# A nanobody against a cupin domain from Actinomycetota

The surface this nanobody covers is a patchwork of strands and loops, with hydrophobic side chains alongside several glutamates, a lysine and arginines. It belongs to an (S)-ureidoglycine aminohydrolase cupin domain-containing protein from Actinomycetota. All structures and binding outcomes here are computed predictions, and none comes from an assay.

Target: MSTEQTVLDAEALDAGYKPFLVEGAETGELSELIGRAGVRAGVFRVQPREYPDRTPVPYLFETDEYIWVIEGEVHIESKTGQRTVLRAGDSAYFRQGSESTWTFHAPFRKFSVEIETEEAGA

Starting nanobody: EVQLVESGGGLVQAGESLRLSCAASGSTDDGFSAGWYRQPPGKQREGVAAINSNDGTDYAESVKGRFAISKANAKNTVYLQMNSLRPEDTAVYYCKVRRGKTRYWGQGTQVTVSS

The predicted pose of the binder on its target:
Amino acid sequence: MSTEQTVLDAEALDAGYKPFLVEGAETGELSELIGRAGVRAGVFRVQPREYPDRTPVPYLFETDEYIWVIEGEVHIESKTGQRTVLRAGDSAYFRQGSESTWTFHAPFRKFSVEIETEEAGA
Amino acid sequence: EVQLVESGGGLVQAGESLRLSCAASGSTDDGFSAGWYRQPPGKQREGVAAINSNDGTDYAESVKGRFAISKANAKNTVYLQMNSLRPEDTAVYYCKVRRGKTRYWGQGTQVTVSS
């Protein structure tokens, strides 16, 4: 059941959080908007003193991803050692195939749009 | 390791229906998102239908009103009900499941619609 628009107000957002898995480990939570096949969008959060708050985690991007940080900050170290800090209000883009280490400083939330650029697994 | 098993494809006449299934191994109820894609002969693969972890759905315009995506979280299974099939729906159909940052793809199942 889809419509021309979908609104994720504060109550719907909160009710929609589901555990987010990275390599089988629950790593924060995601509350999704609906999107076309090949697109996932929504708000990701890490809560204080819950994994992975303040814990470096590996982050492999299987899709292109555009990010807007809503709350808190995240410290990112690339495989080459480049360090980046994204804070509330910052936007970023990560190309599919990127690998890095992410350390979230909770309370953390970001809006993300993940876009599949090609269907290599088919 | 998660594997997807697709079934339900085949040869049908225009106007008939098929139901595709895609069963994922692993945990039974963690809120996953999924989609169906198709690759028509000689064309690039295209998205057909999507369902998110909160059961919101979206469809390509060419199938809207004829196809319906659904899932059974307890069975880790995604379905595509295809009604009023047309010859232009002929394609290999693939399911995709996303759980967290990981994508899983099926091998594809052939759907052929003859006029």

Numbering runs sequentially along each chain, without an antibody numbering scheme. In the starting model, the binder's CDR2 loop lies against target G16, K18 and the stretch from E32 to A37. Its CDR3 loop reaches target F20 to V22, Y59, R40 and the nearby glutamates, while framework Y37 meets target A37, G38 and E116. Each candidate is built from the current lead, the best design so far, and compared with it.

1. The first candidate combines N54->I in CDR2 with R99->Y in CDR3, and predicted affinity falls sharply. No reliable complex emerges. Binder N54 hydrogen-bonds to the target's G16 backbone and K18, which an isoleucine side chain cannot do, whereas binder R99 only grazes target L21. That makes position 54 the likelier culprit, though the pair cannot be separated here. The starting design remains the lead.

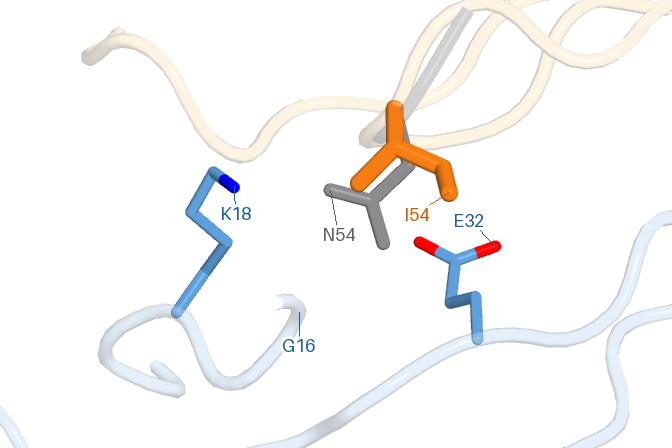
N54->I laid onto the earlier design's pose near target G16, K18 and E32, with the old side chain gray, the new one orange and target residues blue. Dashes in these pictures mark polar contacts in a single prediction; the text follows the consensus of the predictions, so the two can differ.

2. K101->P in CDR3 underperforms badly in silico and is dropped. The binder's lysine rests against target F20, V22 and Y59, forms a salt bridge with E65, and hydrogen-bonds to L21 backbone to backbone. Proline has no long chain, charge or backbone NH to offer, which may be why the model cannot settle on a binding position.

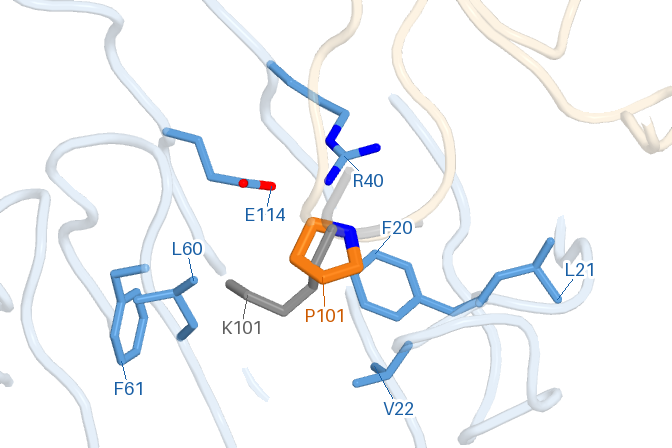
K101->P laid onto the earlier design's pose, with target F20, L21, V22 and R40.

3. With G31->N in CDR1 and T102->S in CDR3, the design ranks better and becomes the current lead. Glycine made no consistent contact, but the asparagine lies against target K18 and hydrogen-bonds to the P19 backbone. Binder position 102 only brushes target E62 either way. Elsewhere, binder D58 picks up target I34, and binder Y37 loses its hydrogen bond to target E116. The new CDR1 contact is a plausible source of the gain, but neither replacement is tested alone.

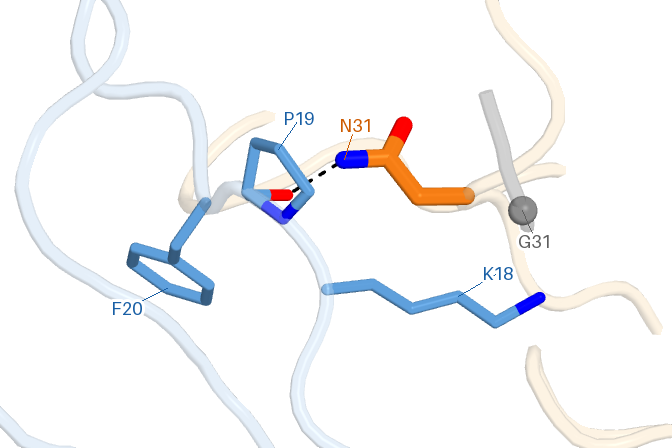
G31->N beside target K18, P19 and F20.

4. G56->K in CDR2 is predicted to weaken binding greatly, so glycine stays. The lysine makes fuller contact with target I34 than glycine did, yet binder N31, N52 and K101 lose their hydrogen bonds to the target backbone at P19, L33 and L21, respectively. Losses across all three CDRs suggest that a side chain here shifts how the whole nanobody sits.

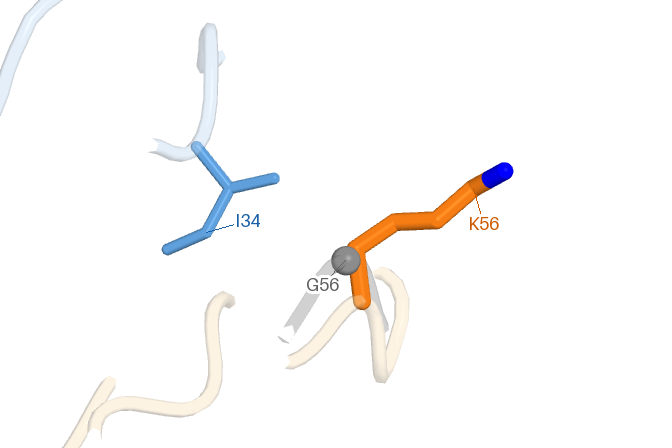
G56->K next to target I34.

5. S53->T in CDR2 leaves predicted affinity essentially unchanged, and the lead keeps serine. Binder S53 hydrogen-bonds to target E32 through both backbone and side chain, while threonine uses its backbone to reach E32 and K18. Binder R103 gains a salt bridge with target E62, and binder D58 loses touch with target I34. These exchanges seem to cancel out.

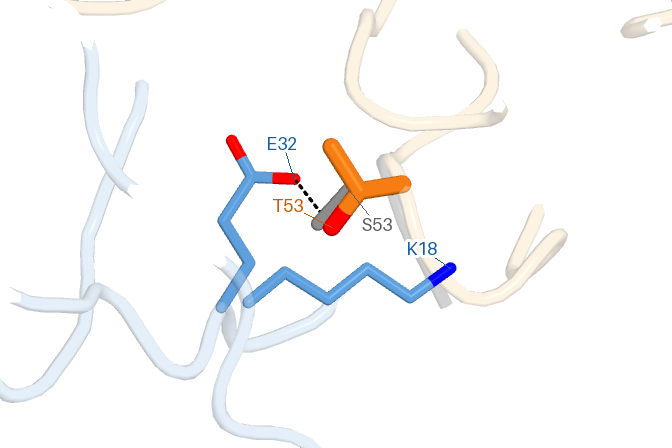
S53->T with target K18 and E32.

6. The next replacement, R98->M in CDR3, outperforms the lead in silico and is carried forward. The arginine formed a salt bridge with target E114, but it also pressed its positive charge against target R40. Methionine is neutral and only skims R40, so relief of that repulsion probably helps. Binder Y37 also recovers its hydrogen bond to target E116. In the new lead, binder R103 pairs with target E114, although it too lies near R40 and gives up a backbone hydrogen bond to E62.

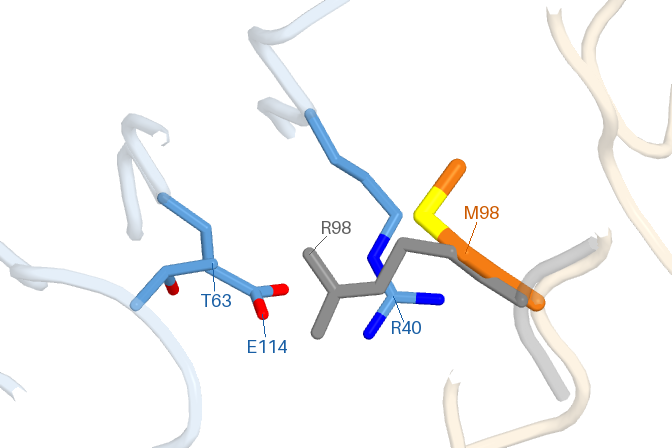
R98->M among target R40, T63 and E114.

7. Pairing G56->D in CDR2 with R103->Q in CDR3 is computed to be unfavorable, and neither is kept. Glutamine hydrogen-bonds with target E62 and removes a positive charge near R40, but it forfeits the salt bridge to E114. The aspartate leans on target I34, while binder N52 and N54 lose their hydrogen bonds to the target's L33 and G16 backbones. Either the lost ion pair or the disturbed CDR2 could be responsible.

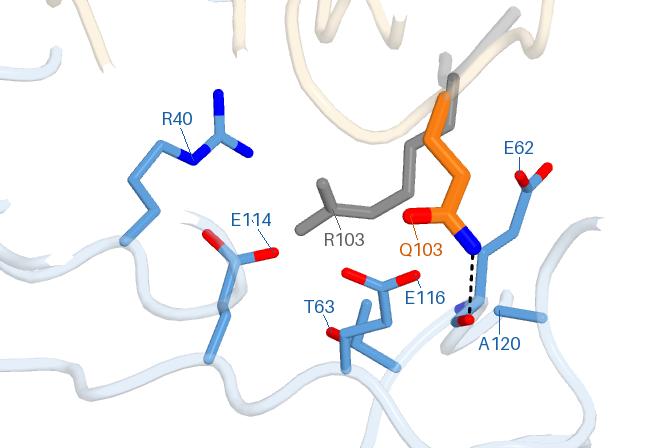
R103->Q with target R40, E62, T63, E114 and E116.

8. When N54->K is tried alone in CDR2, the candidate ranks far worse and is discarded. The binder's asparagine sits against target G16 and hydrogen-bonds to its backbone, while the lysine version yields no trustworthy complex. Lysine is longer and would bring a positive charge near target K18. Together with the isoleucine candidate, this suggests that the spot suits a compact, neutral, polar side chain.

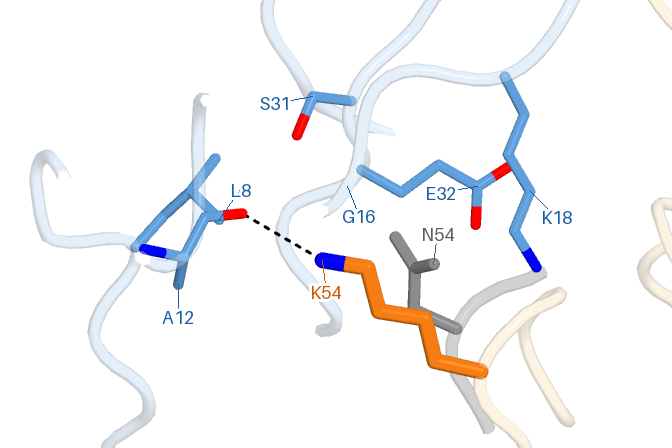
N54->K near target G16, K18, S31 and E32.

9. Predicted affinity falls with K101->F in CDR3, so the lysine is retained. Phenylalanine keeps the contacts with target F20, V22 and Y59, but loses both the salt bridge to E65 and the backbone pairing with L21. Binder R103 regains its backbone hydrogen bond to target E62, evidently too little to compensate. Hydrophobic contact seems to be only part of this site's needs, and lysine supplies both a greasy stem and a charged tip.

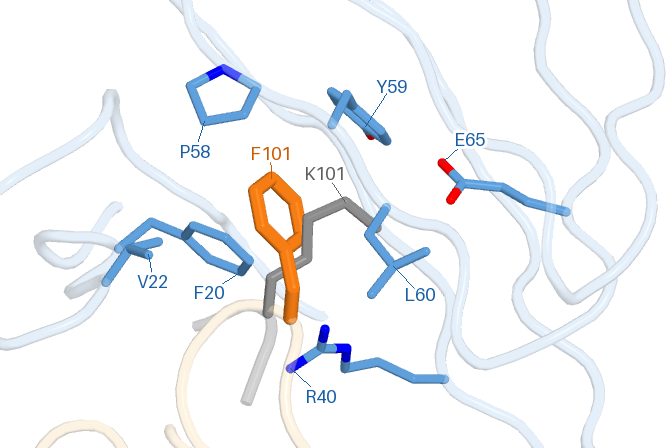
K101->F among target F20, V22, Y59 and E65.

10. R99->F in CDR3 is predicted to strengthen binding, and this candidate takes over as the lead. Like the arginine, the phenylalanine makes only glancing contact with target L21, so its own contacts do not explain the gain. Elsewhere, binder D29 now meets target L21, M98 settles against target R40, and K101 hydrogen-bonds to the target's L60 backbone. Binder N31 and S53 lose hydrogen bonds to target P19 and K18, respectively. The benefit may come from how the loops are arranged. It also strengthens the suspicion that N54->I, more than the aromatic at 99, hurt the first candidate.

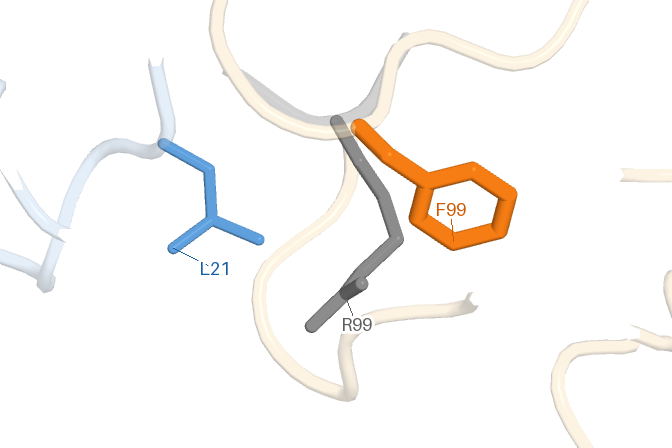
R99->F beside target L21.

11. A candidate carrying S53->N in CDR2 and K101->W in CDR3 underperforms by a wide margin, leaving the lead in place. Its binding position cannot be modelled with confidence. Tryptophan is bulky and cannot reproduce the lysine's salt bridge with target E65, and asparagine may upset the serine's hydrogen bonds to target E32. The earlier results at 101 cast suspicion on tryptophan without clearing asparagine.

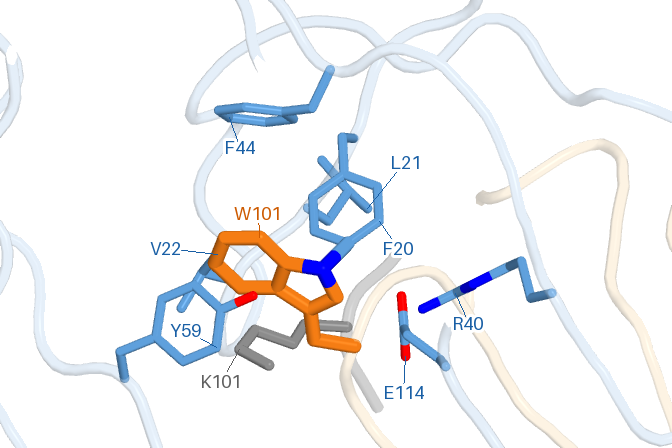
K101->W near target F20, L21, V22 and Y59.

12. On its own, S53->D in CDR2 ranks worse and is set aside. The binder's serine hydrogen-bonded to target E32, whereas aspartate puts a negative charge beside that glutamate. Its backbone reaches target K18, and binder N52 gains a hydrogen bond to the E32 backbone, but repulsion appears to outweigh both. Threonine, which was tolerated here, is uncharged like serine.

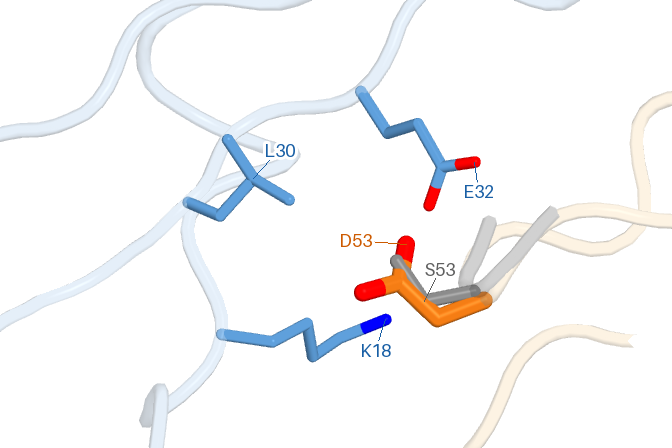
S53->D with target K18, L30 and E32.

13. G56->S in CDR2 is computed to be unfavorable, and the lead is unchanged. Serine adds contact with target I34, but binder Y37 and K101 lose their hydrogen bonds to target E116 and the L60 backbone. Every side chain tried at 56 touches I34 more, and each comes with lost hydrogen bonds elsewhere. Glycine may provide clearance or a backbone shape that the loop needs.

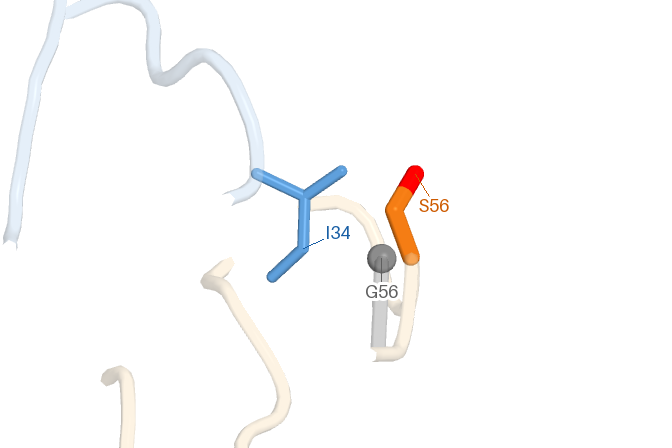
G56->S next to target I34.

14. Combining N31->L in CDR1 with R103->K in CDR3 sends predicted affinity steeply down, and both are dropped. No dependable complex is found. In the lead, binder N31 lies against target K18, while R103 contacts target E62 and T63 and forms salt bridges with E114 and E116. Leucine removes a polar group, and lysine keeps the charge but lacks arginine's broad, forked tip for bridging carboxylates. The blame cannot be assigned to either alone.

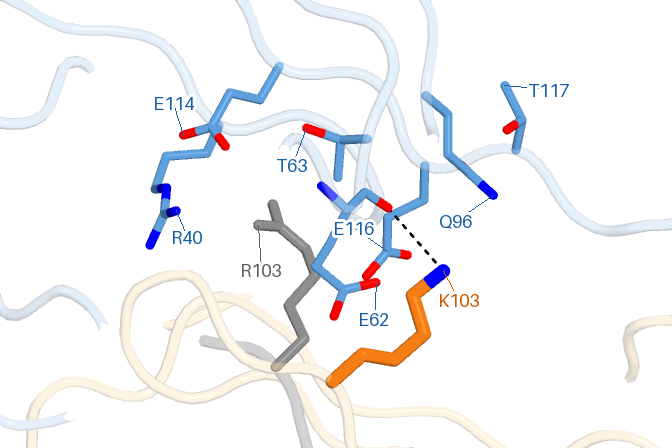
R103->K among target R40, E62, T63, E114 and E116.

15. S33->P in CDR1 underperforms in silico and is not adopted. Serine and proline both make only light contact with target E32 and R40. The losses appear at binder K101, which parts from target V22 and loses its hydrogen bonds to the L21 and L60 backbones. Proline may alter the binder's backbone enough to displace CDR3.

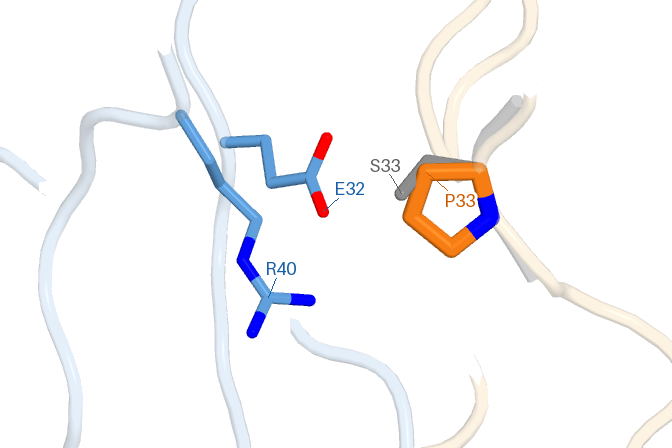
S33->P near target E32 and R40.

16. S33->L at the same CDR1 position is predicted to weaken binding severely, so serine stays. The model gives no credible arrangement of the two proteins. The serine's faint contacts with target E32 and R40 explain little, but leucine may crowd that charged pair. Both replacements at 33 are bulkier and less polar than serine, so either property could matter.

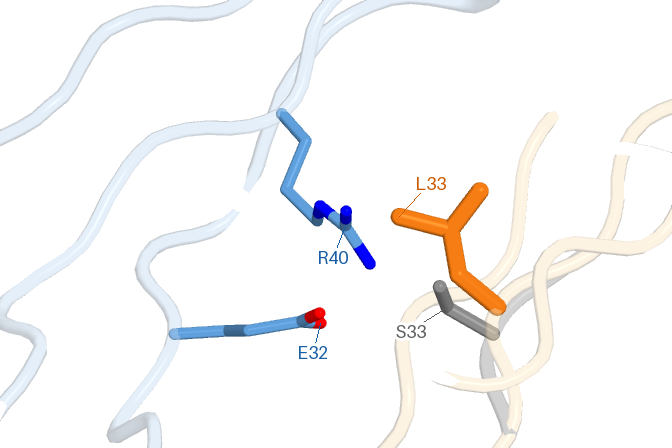
S33->L near target E32 and R40.

The best design overall is candidate 10, carrying G31->N, R98->M, R99->F and T102->S. It ranks far better than the starting nanobody in silico, and its interface is modelled with confidence.

Final nanobody: EVQLVESGGGLVQAGESLRLSCAASGSTDDNFSAGWYRQPPGKQREGVAAINSNDGTDYAESVKGRFAISKANAKNTVYLQMNSLRPEDTAVYYCKVMFGKSRYWGQGTQVTVSS

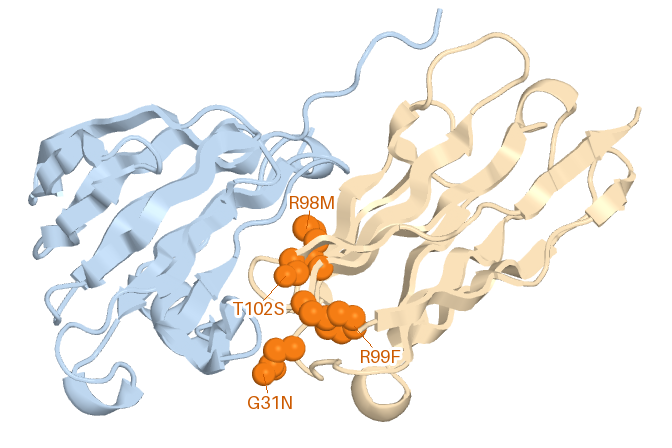
The whole final complex, with the target pale blue, the binder pale orange and the side chains that differ from the start as orange spheres.

For this target, the predictions favor a CDR3 with carefully placed positive charges. Lysine at binder 101 spans target F20, V22 and Y59, pairs with E65 and hydrogen-bonds to the L21 and L60 backbones. Arginine at binder 103 serves target E114 and E116, though its replacements were tested only in pairs. Neutral methionine is preferred over arginine at binder 98, beside target R40, and phenylalanine over arginine at 99. Binder Y37 and K96, never varied, also engage target E116.

In CDR1 and CDR2, the predictions favor small, neutral, polar residues: asparagine at binder 54 for target G16 and K18, serine or threonine at 53 for target E32, and probably asparagine at 31 for target K18. Binder 56 does best as glycine and 33 as serine. They disfavor an acid beside target E32, lysine at binder 54, proline or aromatic rings at 101, and added bulk at 33 or 56, where even a residue that hardly meets the target can affect contacts across the interface.